Mutations in a minibinder against the molybdenum cofactor carrier from Alphaproteobacteria

Target sequence: MALEKIISGGQTGVDRAALDAALAGDFPCGGWAPLGREAEDGIIPQHYPLDECGQSGTEERTRLNVRDSDATLILTKGADPAALVDGTGLTIEWAAKLSKPYLVVDLGQPADPDGVAECLQGTGILVLNIAGPRESTAPGIYKSALDFINALMAIIERQS

Starting binder sequence: MRRRRRIRLIRAFPEELTEEELRELREELEEIAIRAGIDIEVEDENKLITADISSENPGTARAKREVFEVLREYQRRVLAR

This is the structural model for those sequences.
């Protein structure tokens, strides 16, 4: 069985990179955005296929994205994404509460898209939530995440 | 300079592993690490098992899947008690 869909919260940085990579590759994507579609760079553009949850702010949409996925891939720069005070820390808290597996890749080090792809193949993971810091918290993370997710999707496509 | 590839695999458990279960888990992961030539550091804290995997070669991706599946097997075992 192969990955079928990517979801995220639509924030700058990792969230936006996941959606941009999926849309560019014609890969199914979606996810929950906060009520009002707010992100640090303004209103999340309507072409991102996100549903608004019932609350503003990050907590409810983060919970729903973990709930509606089989696993979460966290892309970060740094050793401890749980210490982040943004949606990434909330993602980790909800993954633990909901007993969902998550994978962490530190994009400040050489990345392993082959290892991630292998963990996803044949393990029953169909919907992947992609999370990580927003651009202001980790400048440059959007580009690093975009490069990583593009590499990951290319590996998965070759395997399918 | 050699580049090491890193991935952390984390799985939450509904209850703490017993000392015996944790010892067995560490032994299974160590066997994979030796066979595949990778480094695995295992942490058990607050009902979370973290396998922090690093390797120098890209040809070790299958071993990472094996670790992921071992964590899933133990989670199923704990759920079944």
């Amino acid at each position: 069985m192969a990955l079928e869909k990517i979801i995220s919260g639509g924030q700058t940085g990792v969230d936006r990179a996941a959606l941009d990579a999926a849309l560019a590759g014609d890969f199914p994507c979606g996810g929950w955005a906060p009520l009002g579609r707010e992100a640090e760079d303004g209103i999340i553009p309507q072409h991102y296929p996100l549903d608004e949850c019932g609350q503003s702010g990050t907590e409810e949409r983060t919970r729903l994205n973990v709930r509606d996925s089989d696993a979460t891939l966290i892309l970060t720069k740094g050793a401890d994404p749980a210490a982040l005070v943004d949606g990434t820390g909330l993602t980790i808290e909800w993954a633990a509460k909901l007993s969902k597996p998550y994978l962490v890749v530190d994009l400040g080090q050489p990345a392993d898209p082959d290892g991630v792809a292998e963990c996803l193949q044949g393990t029953g993971i169909l919907v992947l939530n992609i999370a990580g810091p927003r651009e202001s918290t980790a400048p440059g993370i959007y580009k690093s995440a975009l490069d990583f997710i593009n590499a990951l999707m290319a590996i998965i496509e070759r395997q399918s | 300079m050699r580049r090491r590839r890193r991935i952390r695999l984390i799985r939450a458990f509904p209850e703490e592993l017993t000392e015996e279960e944790l010892r067995e888990l560490r032994e299974e992961l160590e066997e994979i690490a030796i066979r595949a030539g990778i480094d695995i550091e295992v942490e058990d804290e607050n009902k979370l098992i973290t396998a922090d995997i690093s390797s120098e070669n890209p040809g070790t991706a299958r071993a990472k899947r094996e670790v992921f599946e071992v964590l899933r097997e133990y989670q199923r075992r704990v759920l079944a008690r």

All structures and binding outcomes described here are computational predictions, and none has been measured experimentally.

Candidate 1. In the I7F variant, the binder's predicted hold on the target is weaker than that of the starting design. Binder I7, on strand 1, rests against target V116. Phenylalanine reaches further, adding target L103, V105, G115 and C119, while binder R3 loses its contact with target P110. The ring may be too bulky for the strand to sit well, despite touching more of the target. The starting design remains the current lead.

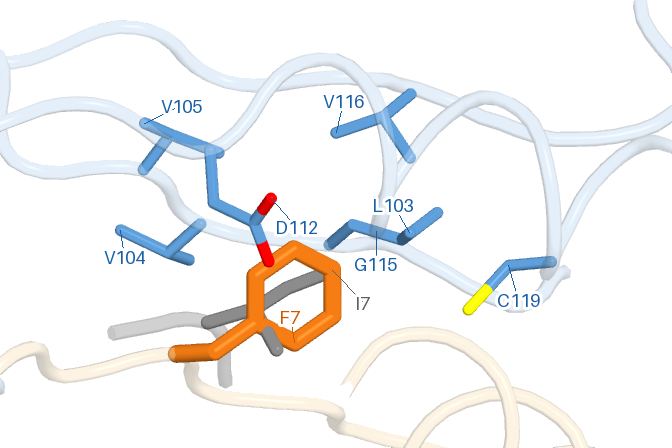
I7F, with the old side chain in gray, the new one in orange and target residues, including L103, V105, V116 and C119, in blue. Here and below, any dashes link polar atoms that lie close in one sampled model; only those that persist from model to model count as bonds in the text.

Candidate 2. Against the target, the R11L variant is predicted to perform far better than the current lead. This strand 1 position lies against target P101 both before and after the mutation. The gain therefore probably reflects chemistry, since leucine offers the nonpolar proline ring a hydrophobic partner without bringing a charge to the interface. R11L is carried forward.

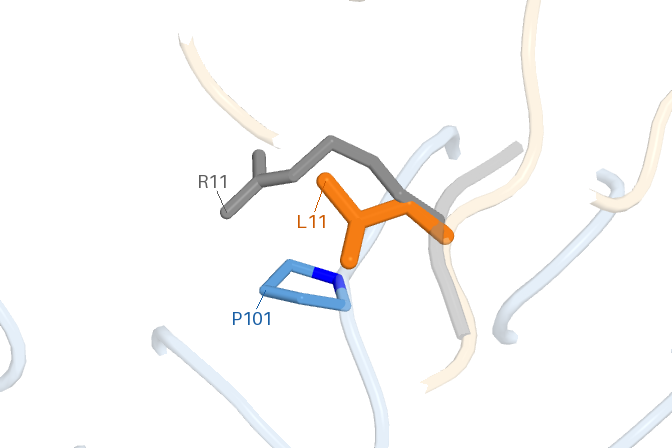
R11L beside target P101.

Candidate 3. R6T weakens predicted binding to the target. Binder R6, on strand 1, forms a hydrogen bond to target Q109, whereas threonine only grazes target D106 and Q109. The shorter side chain appears unable to span the distance that arginine covers, and R6 is retained.

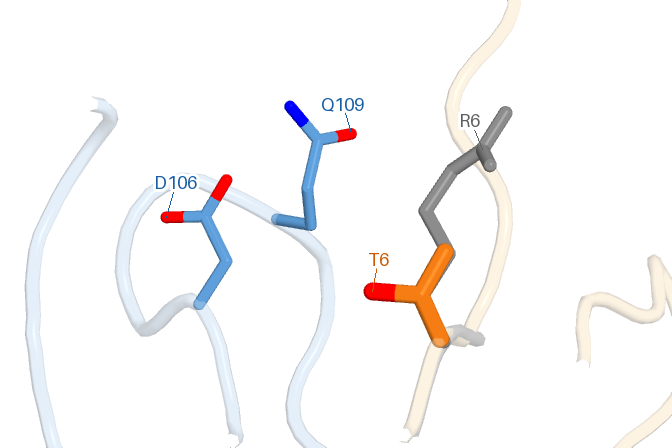
R6T with target D106 and Q109.

Candidate 4. Our model suggests that I7L and I10V together enhance recognition of the target. On binder strand 1, position 7 shifts its contact from target V116 to L103. Position 10 keeps its backbone hydrogen bond and packing with target Y102, but the smaller valine no longer reaches target V104. Both mutations preserve aliphatic character along the paired strands and may improve the fit, although their contributions cannot be separated. Both enter the current lead.

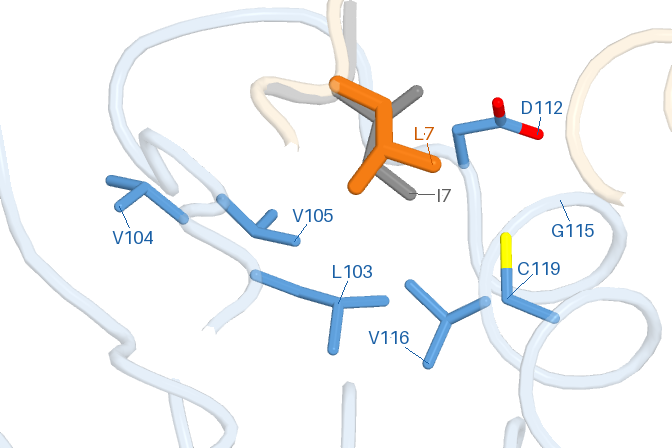
I7L among target residues including L103, V105, V116 and C119.

Candidate 5. With A61R, the computed affinity of the binder for the target falls. Binder A61, on helix 2, sits against target D114 and E118. Arginine touches the same acidic residues but forms no salt bridge with either, so it may add bulk at a close approach without the reward of charge pairing. Alanine stays.

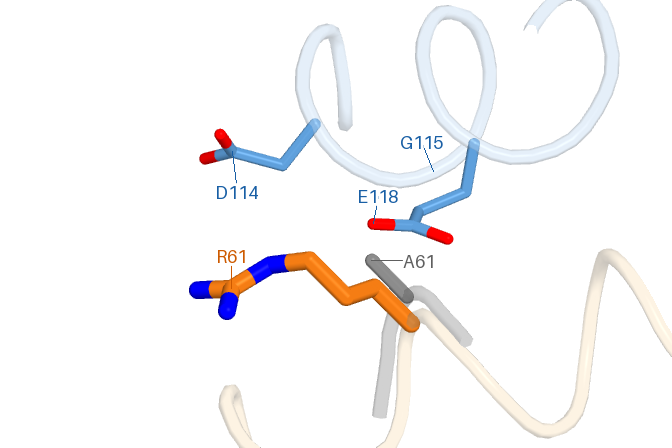
A61R with target D114, G115 and E118.

Candidate 6. The mutations are L7N, L9F and V10F, and the predicted hold on the target is far looser. In the current lead, binder L7 and L9 cover target L103, L9 also meets target C119, and binder V10 pairs with target Y102. The variant cannot be placed reliably on the target, so its contacts are unknown. A polar amide and two large rings plausibly disrupt the close nonpolar fit of strand 1, but no single mutation can be blamed. None is kept.

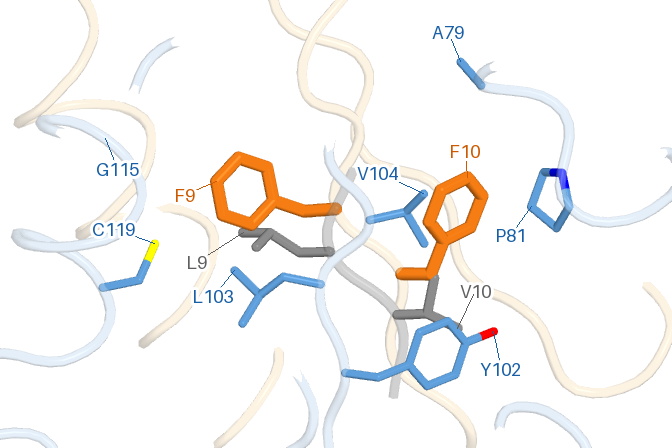
V10F and L9F with target residues including P81, Y102, L103 and C119.

Candidate 7. In the variant combining R5S, S55A and R72M, the binder's modelled hold on the target is stronger. Position 5, on strand 1, moves from target D112 to A111. Position 72, on helix 2, trades a hydrogen bond to the backbone of target T123 for packing against that residue. Position 55, on strand 3, has no persistent target contact in either form. Elsewhere, binder N57 gains contact with target D112 and binder R65 with target Q121, while binder E69 leaves target T123. The small serine may make room for N57, although this candidate alone cannot assign the credit. All three mutations are carried forward.

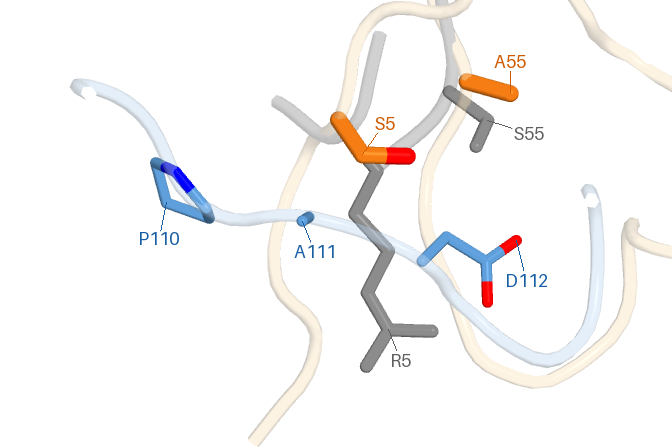
R5S and S55A, with target P110, A111 and D112.

Candidate 8. The variant carrying L9V, N57H and K64R is predicted to perform worse than the current lead. On strand 1, V9 keeps target L103 but loses C119. On strand 3, H57 adds hydrogen bonds to target D112 and D114, and on helix 2, R64 preserves the salt bridge to target D112 while touching G115. Binder F68 also gains target T123. However, binder L7 separates from target L103, and target E118 loses both its packing with binder A61 and its salt bridge with binder R65. These losses may outweigh the new polar contacts, and the mutations are dropped.

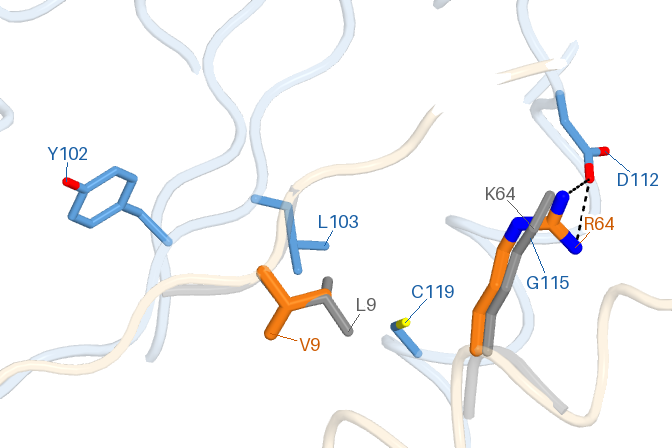
K64R and L9V with target residues including L103, D112, G115 and C119.

Candidate 9. R3E with Q75F leaves predicted binding to the target essentially unchanged. Position 3, on strand 1, lies against target P110 with either charge. On helix 2, F75 replaces a hydrogen bond to the backbone of target S99 with packing against S99 and P101. Binder F68 and M72 gain target T123 and P101, respectively, while binder L9, L11 and L48 lose target C119, P101 and A96. Gains along the helix may offset losses along the strands. Neither mutation is adopted.

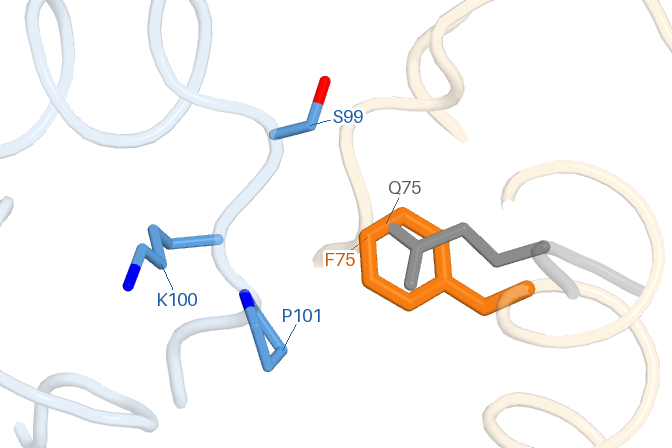
Q75F with target S99, K100 and P101.

Candidate 10. Our model suggests that L9I, E56P and N57G together have little effect on recognition of the target. On strand 1, I9 retains target L103 but not C119. On strand 3, G57 gives up the contact with target D112, and position 56 has no lasting contact before or after. Binder S5 and L7 also lose target A111 and L103, while binder F68 gains target T123. The contacts do not explain why these losses cost so little. The current lead stands.

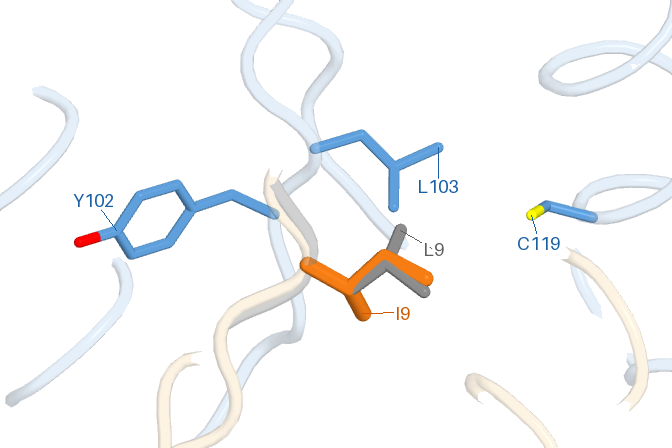
L9I with target Y102, L103 and C119.

Candidate 11. With S5R, the predicted affinity of the binder for the target falls. The restored arginine on strand 1 returns from target A111 to D112, binder N57 loses its contact with D112, and binder F68 gains target T123. This reversion isolates one mutation from candidate 7 and supports a contribution from serine. Arginine may crowd the binder's other residues around target D112, despite its complementary charge. S5 is retained.

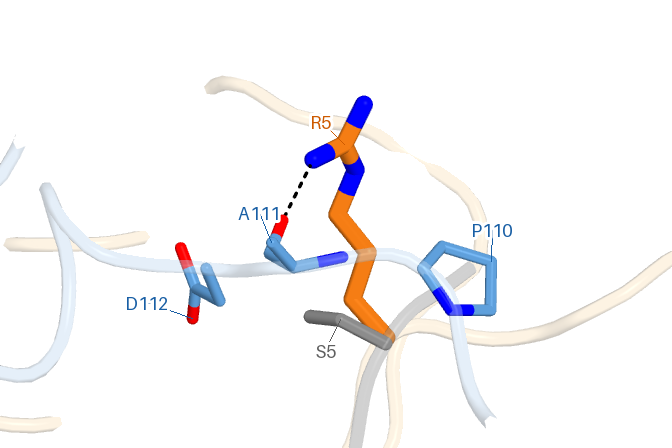
S5R with target P110, A111 and D112.

Candidate 12. The mutation is E27A, and the computed hold on the target is neither appreciably tighter nor looser. Position 27, on helix 1, makes no sustained target contact as either residue, which is consistent with the outcome. Binder L9 loses its contact with target C119 at no evident cost. The mutation is not carried forward.

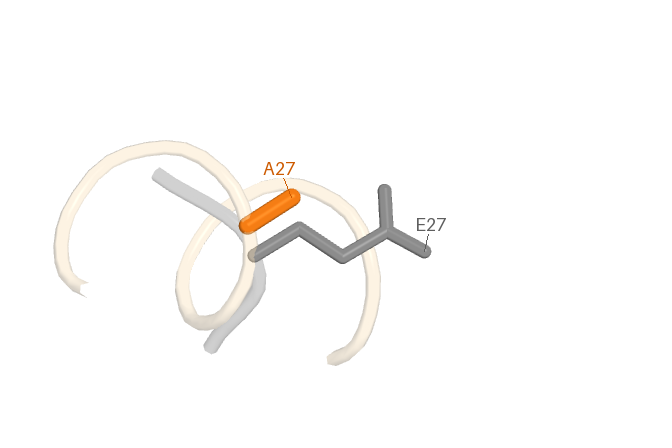
E27A, with no target residue near enough to be drawn.

Candidate 13. In the variant combining S5R, L7R and K64E, the binder's predicted hold on the target is far weaker. In the current lead, S5 and L7 on strand 1 touch target A111 and L103, and K64 on helix 2 forms a salt bridge with target D112. No dependable bound arrangement emerges for the variant. S5R is already unfavorable alone, and it is plausibly compounded by a charge in the nonpolar site at position 7 and by repulsion between binder E64 and target D112. All three are discarded.

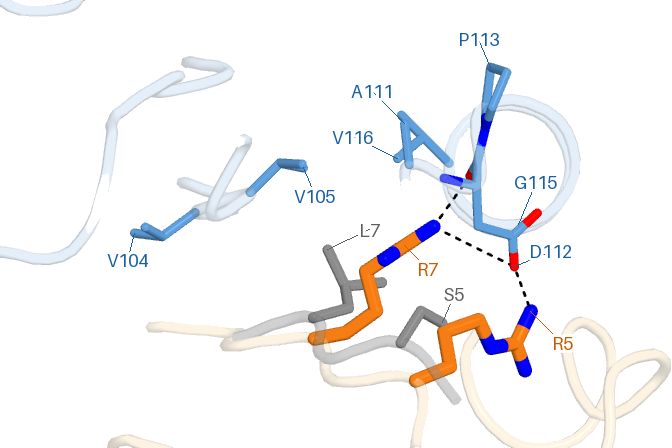
L7R and S5R with target residues including V105, A111, D112 and V116.

Candidate 14. Against the target, the variant carrying S5G, V10I and K64R is expected to perform far worse than the current lead. Binder G5 only skims target P110, A111 and D112, where serine rests on A111, and binder R3 loses target P110. Binder I10 keeps its pairing with target Y102 and adds V104, binder R64 keeps the salt bridge to target D112 and adds G115, and binder L7 gains target V116. Glycine may loosen the start of strand 1, but the contacts do not account for so large a decline. The current lead is kept.

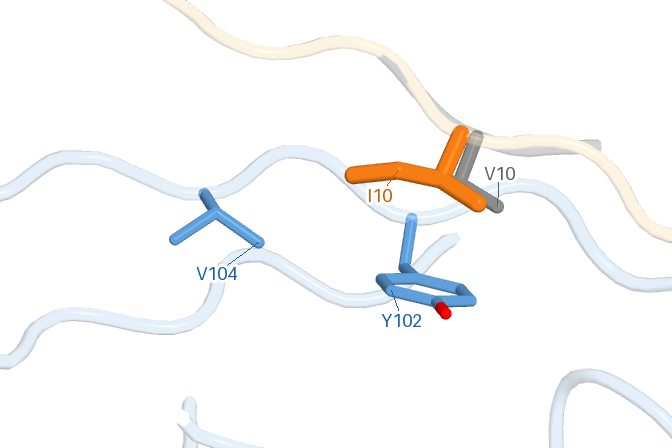
V10I with target Y102 and V104.

Candidate 15. The combination of R3E, V67A and E73R leaves modelled binding to the target about the same. Binder E3 lies against target P110 as arginine does, and positions 67 and 73, on helix 2, have no stable target contact in either form. Binder N57 gains a hydrogen bond to the backbone of target A111, binder F68 gains target L103, binder R65 shifts from target Q121 to G122, and binder L9 loses target C119. The charge at position 3 again seems to matter little. The mutations are not adopted.

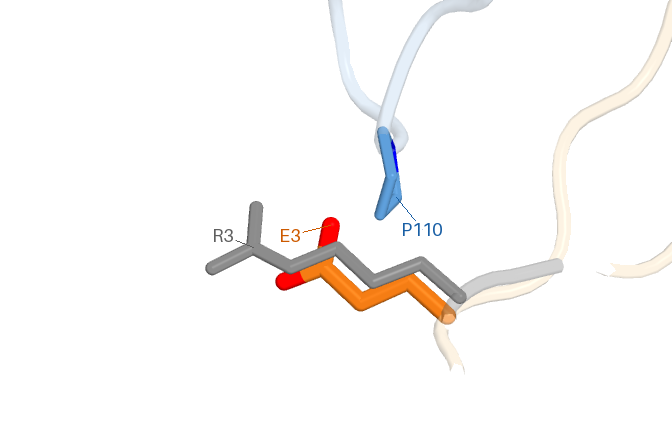
R3E beside target P110.

Candidate 16. Our model suggests that R65Y hinders recognition of the target. Binder R65, on helix 2, lies along target E118 and Q121, forming a salt bridge with the former and a hydrogen bond to the backbone of the latter. Tyrosine touches target E118, G122 and T123 but makes neither polar interaction. Binder S5, L9 and A61 also lose target A111, C119 and E118, while binder F68 gains target T123. The missing charge pair is a likely cause of the decline, and R65 stays.

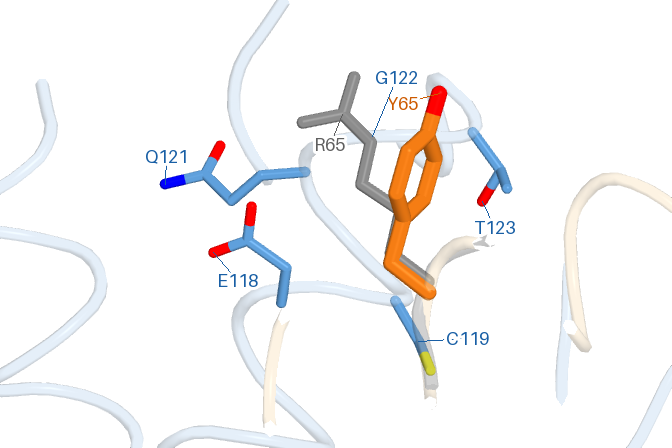
R65Y with target residues including E118, Q121, G122 and T123.

Candidate 17. With R2P, the predicted affinity of the binder for the target stays about where it was. Position 2 lies in the loop before strand 1, and neither residue engages the target consistently, which probably explains why proline is tolerated. The current lead is unchanged.

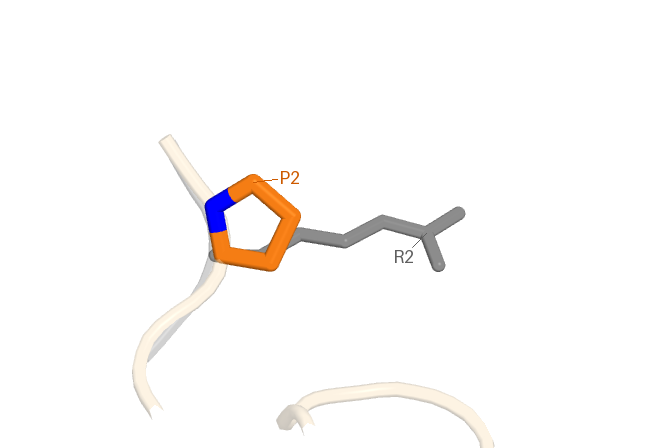
R2P, with no target residue close enough to appear.

The best design overall is candidate 7, which carries R5S, I7L, I10V, R11L, S55A and R72M. It is predicted to bind far better than the starting design, and its interface is modelled with confidence.

Final binder sequence: MRRRSRLRLVLAFPEELTEEELRELREELEEIAIRAGIDIEVEDENKLITADISAENPGTARAKREVFEVLMEYQRRVLAR

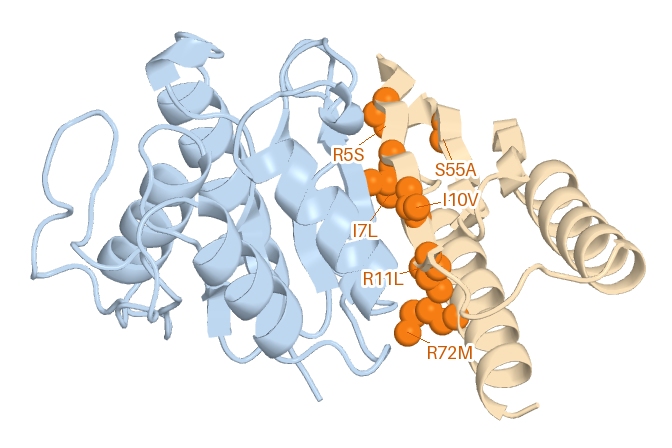
The final complex, with the target in pale blue, the binder in pale orange and the side chains that differ from the starting design as orange spheres.

The predictions favor a binder whose strand 1 pairs with the target's strand, through backbone hydrogen bonds from binder R8 and V10 to target V104 and Y102. Aliphatic side chains suit this stretch, with binder L7 and L9 on target L103, binder V10 on target Y102 and, most clearly, binder L11 on target P101. Earlier in the strand, serine is preferred to arginine at position 5, and arginine to threonine at position 6.

On helix 2, the favored arrangement places a small alanine at position 61 against target D114 and E118, with positive side chains nearby: binder K64 pairs with target D112, and binder R62 and R65 with target E118. Binder F68 covers target P101, C119 and I125, and binder M72 meets target T123, although neither is tested alone. Binder positions 2, 3 and 27 appear tolerant of the mutations tried.

The predictions disfavor phenylalanine at binder position 7, arginine at 11 or 61, and tyrosine in place of R65. Evidence from combined mutations also cautions against polar or charged residues at 7, aromatic rings at 9 and 10, glycine at 5, and glutamate or arginine at 64. Side chains that match the local size and chemistry of this target are favored over those that merely touch more of it.